User: The target is a bacterial acylphosphatase: MIRKHIIFSGRVQGVGFRYTSCYFAQSLGLTGWVKNLWDGDVEMEVQGDPKSVARLVERLHEGRFIRIEHMETEEIPVIKEGSFREIY

The starting binder is a nanobody: EVQLVESGGGLVQPGGSLRLSCAASGRTFSTLTMAWYRQAPGKGRELVAGITSRGSTDYADSVKGRFTISRDNAKNTLYLQMNSLRPEDTAVYYCAANYLNFDLKYLDDSDILKYWGQGTLVTVSS

Where does it sit?

Reply: Mainly its CDR3 loop lies against the target's helical stretch from P50 to E62 and the neighboring strands, which carry I2, K4, T73 and E75. The site combines hydrophobic side chains with charged ones such as K51 and E58. The structures and the effect of each substitution all come from a model's predictions, not from measurements. Numbering is sequential along each chain, with no antibody scheme.

User: Binder S30, in CDR1, has no steady contact with the target. What does S30→R do?

Reply: It is predicted to be neutral, so S30 stays. The arginine finds no lasting partner either, which probably explains why its length and charge make little difference.

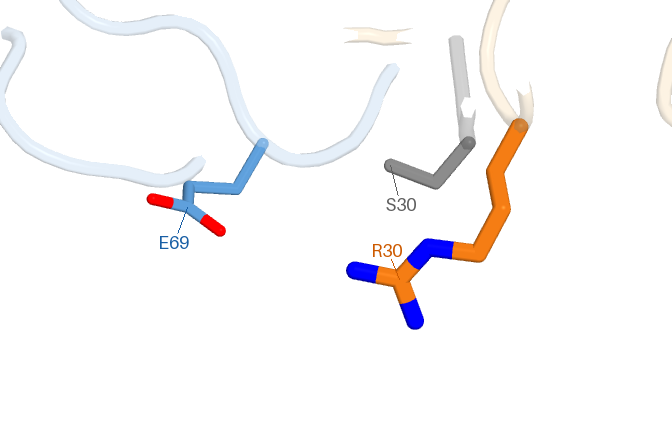
S30→R near target E69, with the old side chain in gray, the new one in orange and target residues in blue. In every panel, a dashed line is a polar contact in that particular model; some don't hold up in repeat predictions, and the text doesn't count them.

User: In CDR3, N101 makes a backbone hydrogen bond to target K4 and another hydrogen bond to target T73. What about N101→D?

Reply: This variant scores above the start and becomes the best design so far. D101 keeps the backbone bond but gives up the one to T73, and binder D111 loses its salt bridge with target K51. The contacts alone don't explain the gain, though a negative charge may suit the neighborhood of the positive K4.

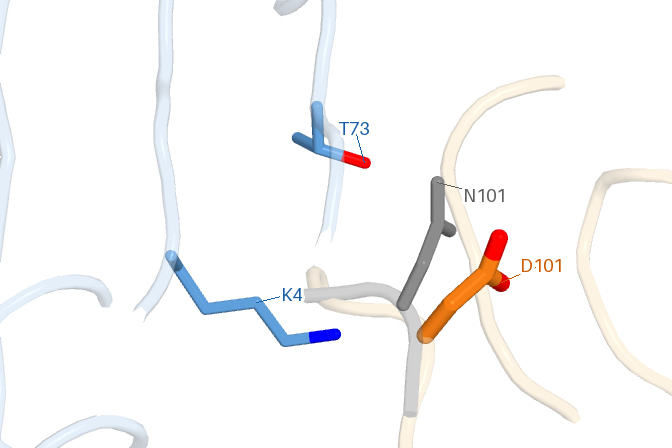
N101→D with target K4 and T73.

User: Next door, F102 rests against target I2, P50 and A54. How does F102→Y fare?

Reply: It is predicted to destabilize the complex, so F102 stays. Tyrosine touches the same residues and adds hydrogen bonds to the backbone of P50 and A54. Elsewhere, binder D111 regains its salt bridge, but binder Y99 and I112 lose some packing and D103 approaches the like-charged target E75. Fitting a hydroxyl into this hydrophobic patch may cost more than the new bonds repay.

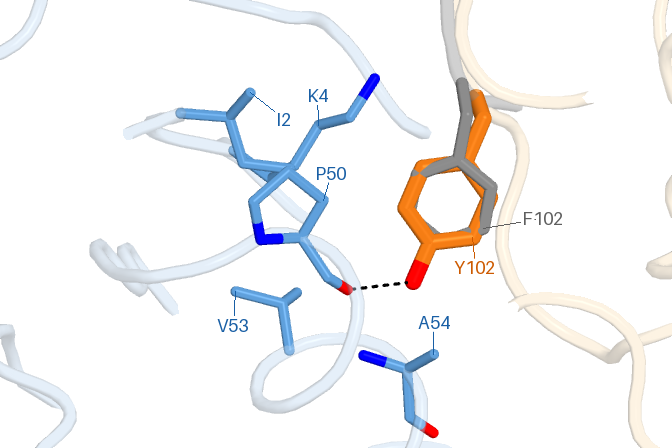
F102→Y among target I2, K4, P50, V53 and A54.

User: Y106, also in CDR3, lies against target I2 and P50 too. What happens with Y106→F?

Reply: The variant scores level with the best design so far, which keeps Y106. Phenylalanine covers the same residues, suggesting that the ring does the packing without needing the hydroxyl. Binder D111 gains a salt bridge with target K51, while binder R54 loses one with target E72.

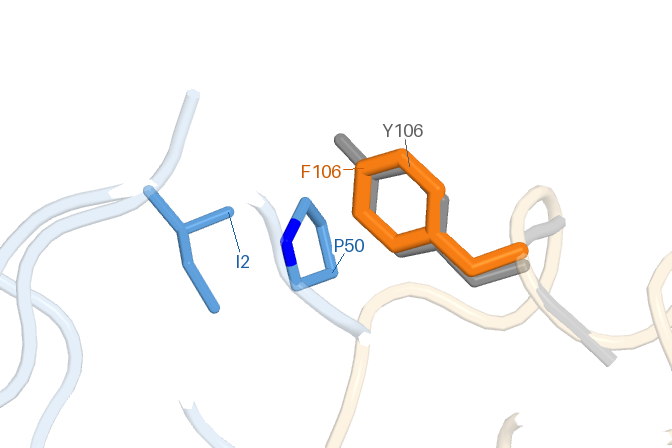
Y106→F beside target I2 and P50.

User: And Y106→W, putting a larger ring at that same spot?

Reply: The prediction is again neutral, and tyrosine remains. Tryptophan still meets target I2 and P50, so the position seems to accept aromatic rings of different sizes. The binder sheds a possible repulsion between its R27 and target R67, but also the R54 salt bridge and Y99's contact with target V57.

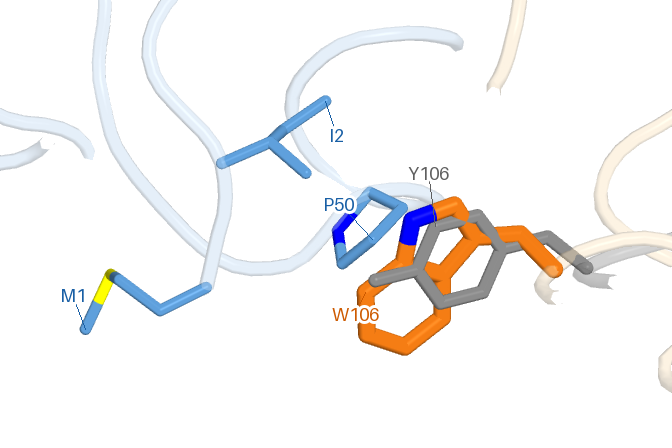
Y106→W beside target M1, I2 and P50.

User: L104 is in CDR3 but makes no steady target contact. What does L104→F do?

Reply: It is predicted to be beneficial and is carried forward. F104 makes no steady contact either. Binder R27 moves away from target R67, while binder D103 nears target E75, trading one like-charge pairing for another. The ring might help shape the loop, but the contacts give no clear reason.

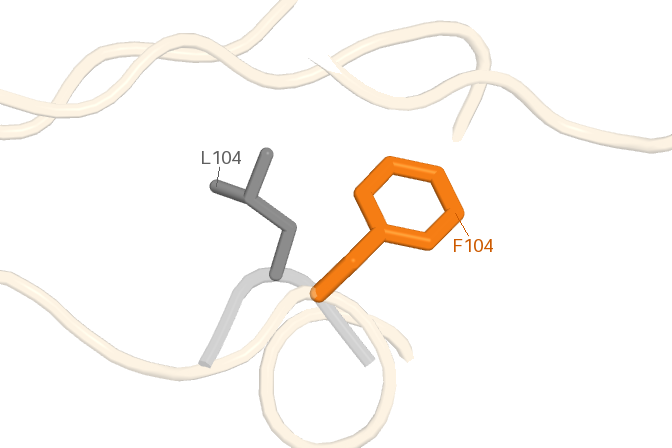
L104→F, with no target residue close enough to be drawn.

User: F29, in CDR1, also lacks a steady partner on the target. What about F29→I?

Reply: By the model, this variant is more likely to bind, and it becomes the best design so far. I29 gains no target contact and the other contacts are unchanged. Any benefit is presumably indirect, perhaps through how CDR1 settles against the rest of the nanobody.

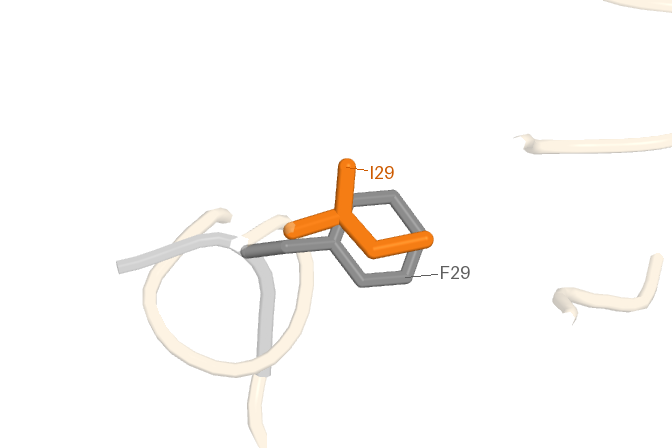
F29→I, with no target residue near enough to show.

User: In CDR3, Y99 lies against target E58 and H61, and Y106 against target I2 and P50. What if Y99→W and Y106→N come together?

Reply: The pair scores far below the best design so far, and neither is kept. W99 retains the old contacts and adds target V57, whereas N106 only grazes P50. Binder D109 also loses its packing against target K51. Removing the ring at 106 is a plausible cause, since other aromatics are tolerated there, but the bulk of W99 could also contribute.

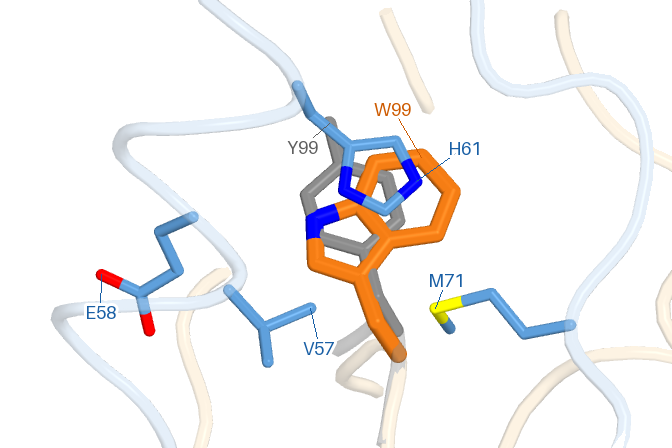
Y99→W with target V57, E58, H61 and M71.

User: D111, further along CDR3, now makes a backbone hydrogen bond to target R55. How does D111→Y do?

Reply: It is predicted to be strongly deleterious, so D111 stays. The backbone bond survives, leaving the drop unexplained by the contacts. A small acidic side chain may suit the positive surroundings of target K51 and R55 better than a large neutral ring.

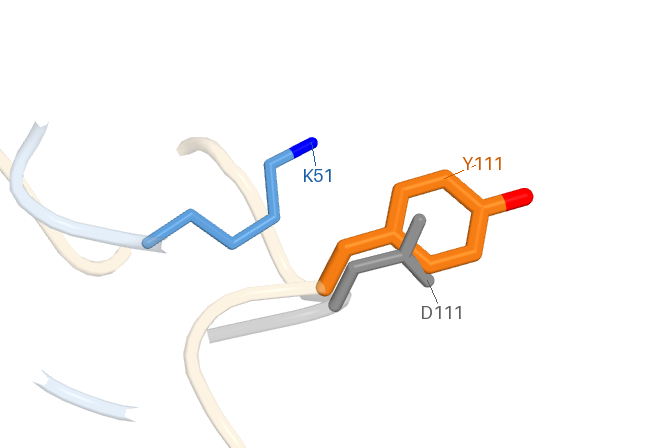
D111→Y near target K51.

User: Back at binder Y99, against target E58 and H61, what does Y99→F do alone?

Reply: The model makes this variant less likely to bind, and Y99 is retained. Phenylalanine touches the same residues. Around target K51, binder D111 gains a salt bridge and D109 loses packing, while binder K114 nears the like-charged target R59. The hydroxyl seems to matter, perhaps by suiting these polar surroundings, although it has no evident hydrogen bond to the target.

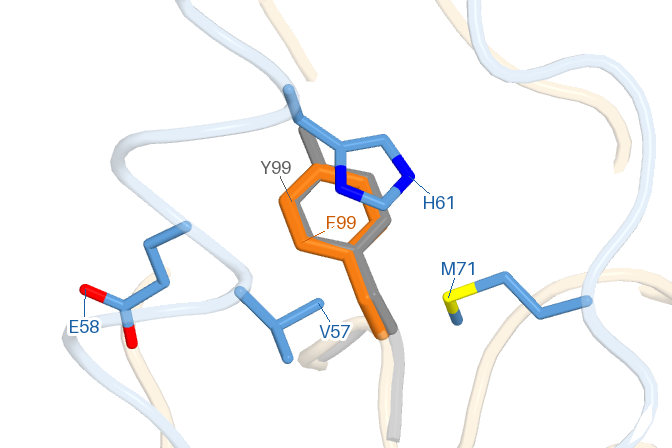
Y99→F with target V57, E58, H61 and M71.

User: What about Y99→Q, offering those same neighbors a polar side chain with no ring?

Reply: That is predicted to destabilize the complex greatly, and it is dropped. Q99 touches target H61 but no longer E58. Binder N98 also loses its hydrogen bond and packing with E58, and binder R27 its bond to the backbone of target I68. The ring probably supports neighboring contacts as well as making its own.

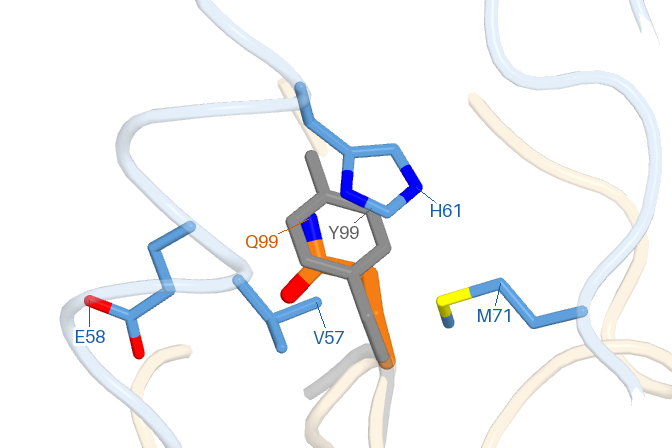
Y99→Q with target V57, E58, H61 and M71.

User: CDR3's D103 sits near target E75, another acid. What happens if D103→L is combined with Y99→D, replacing the ring against target E58 and H61?

Reply: This variant scores far below the best design so far and is set aside. The model cannot place it with confidence, so its contacts are unknown. D99 removes the ring and could repel E58, a likely problem, though its effect cannot be separated from that of L103.

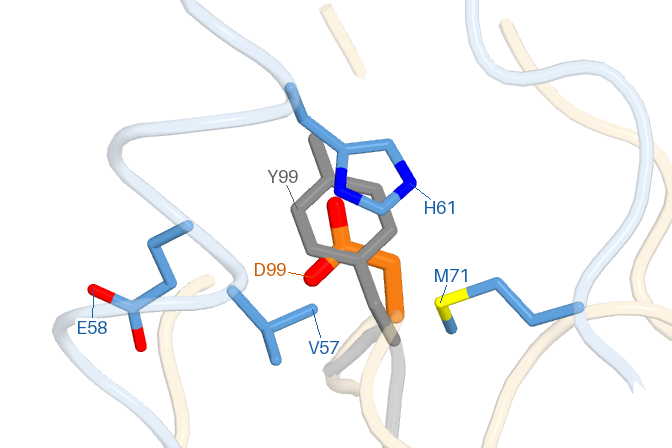
Y99→D, with the variant laid onto the earlier design's pose beside target V57, E58, H61 and M71.

User: In CDR2, R54 currently hydrogen-bonds to the backbone of target T73. What does R54→H change?

Reply: The predicted effect is neutral, and R54 stays. Histidine has no steady target contact, which suggests that the arginine's bond contributes little.

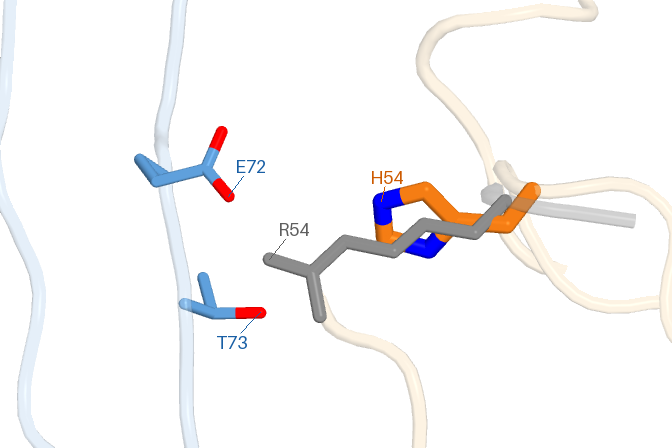
R54→H near target E72 and T73.

User: T33, in CDR1, has no steady target contact, and binder D103 is still near target E75. How do T33→V and D103→S fare together?

Reply: They are predicted to stabilize the complex, and both enter the best design so far. V33 has no steady contact, and S103 just brushes E75. Binder Y106 gains a hydrogen bond to E75, and binder D111 now packs against target K51. Relief of charge repulsion is a reasonable explanation, but neither substitution is tested alone, so the credit belongs to the pair.

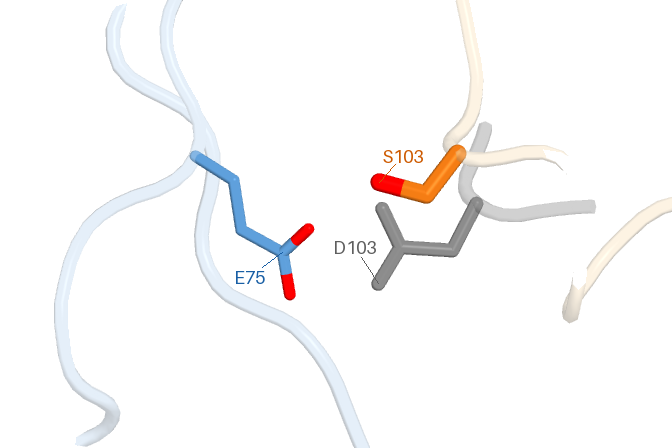
D103→S beside target E75.

User: In CDR3, N98 packs against target E58 and hydrogen-bonds to it, while K114 touches E58 and forms a salt bridge with target E62. What about N98→K with K114→Y?

Reply: The variant is far less likely to bind, by the model, so both original residues stay. No reliable placement emerges. The substitutions may dismantle the polar contacts around E58 and E62, with a lysine at 98 unable to stand in for the one at 114, but either could be responsible.

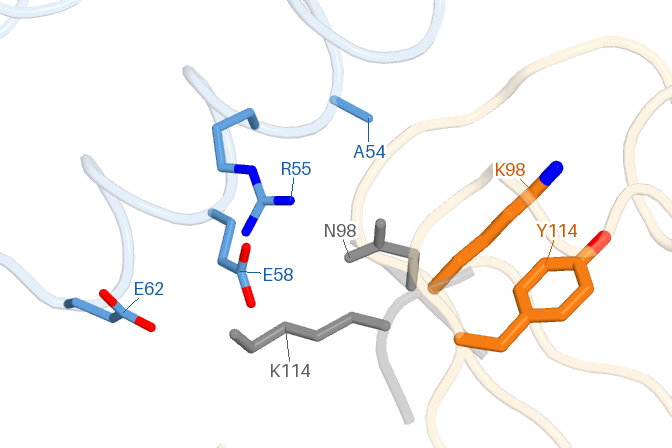
N98→K and K114→Y with target A54, R55, E58 and E62.

User: Binder D101 has its backbone bond to target K4, and Y99 its packing against target E58 and H61. What do Y99→D and D101→E do together?

Reply: The combination is predicted to be strongly deleterious and is not kept. Its position on the target is too uncertain to read contacts from. Both variants containing D99 behave this way, which casts suspicion on swapping that ring for an acid. The effect of the longer side chain at 101 remains unresolved.

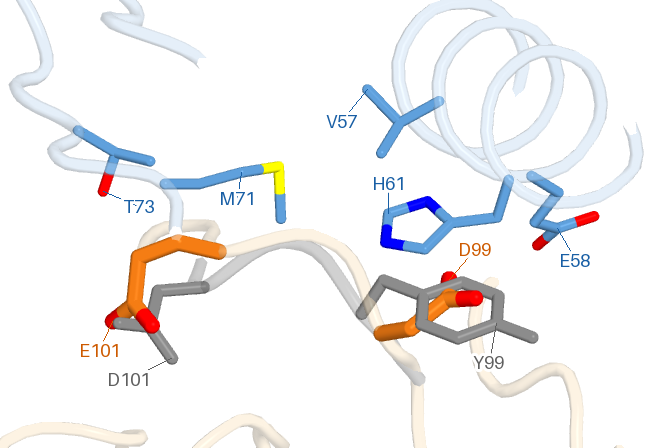
Y99→D and D101→E, laid onto the earlier design's pose with target V57, E58, H61, M71 and T73.

User: L100, in CDR3, nestles against target V57 and T73. How does L100→I do?

Reply: It scores below the best design so far, so leucine stays. Isoleucine keeps both contacts and adds target I6, and binder F102 reaches target V53, but binder Y106 loses its hydrogen bond to target E75. Branching closer to the backbone may shift the loop unfavorably despite the extra packing.

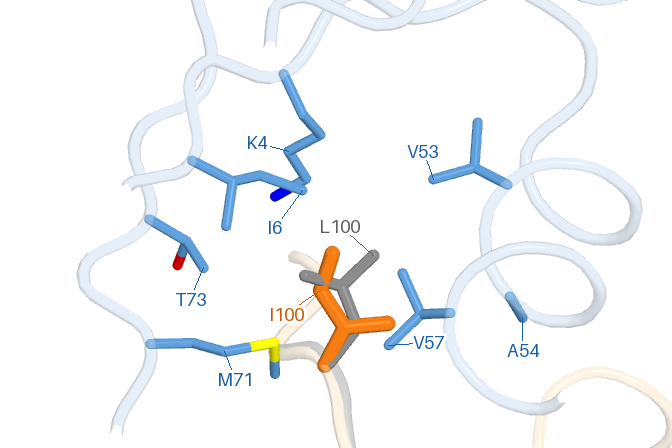
L100→I among target K4, I6, V53, A54, V57, M71 and T73.

User: Which design comes out best overall?

Reply: The one carrying F29→I, T33→V, N101→D, D103→S and L104→F. It scores far above the start, and its interface is predicted with confidence.

Its sequence is: EVQLVESGGGLVQPGGSLRLSCAASGRTISTLVMAWYRQAPGKGRELVAGITSRGSTDYADSVKGRFTISRDNAKNTLYLQMNSLRPEDTAVYYCAANYLDFSFKYLDDSDILKYWGQGTLVTVSS

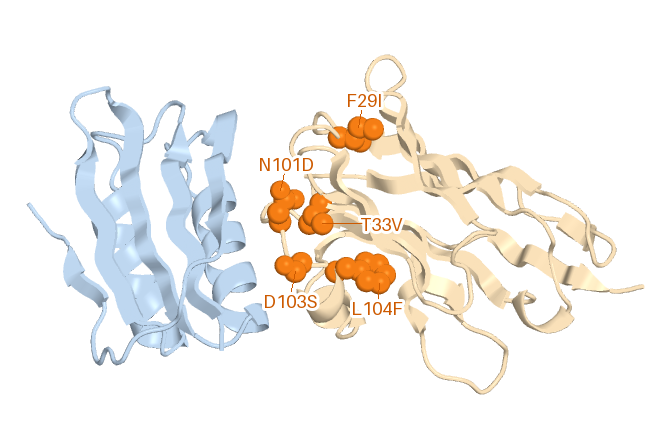
The whole final complex, with the target in pale blue, the binder in pale orange and the side chains that differ from the start as orange spheres.

User: What does this target want from a binder?

Reply: The predictions favor a CDR3 with a closely fitted, largely hydrophobic center: tyrosine at 99 against target E58 and H61, leucine at 100 against target V57 and T73, and phenylalanine at 102 against target I2, P50 and A54. Even conservative substitutions score lower at these positions. Binder position 106 appears more tolerant among aromatics, although those comparisons precede its hydrogen bond to target E75.

Around that center, the model favors complementary polar groups: binder D101 near target K4, binder D109 and D111 near target K51, and binder N98 and K114 at the acidic patch of target E58 and E62. It also prefers binder I29, F104 and the V33 and S103 pair, despite their having little or no direct contact.

The predictions argue against losing the ring at binder position 99, adding a hydroxyl at 102, putting tyrosine at 111 or replacing N98 and K114 together with lysine and tyrosine. Less directly, they suggest avoiding acids facing target E58 or E75, and a small polar residue at binder position 106.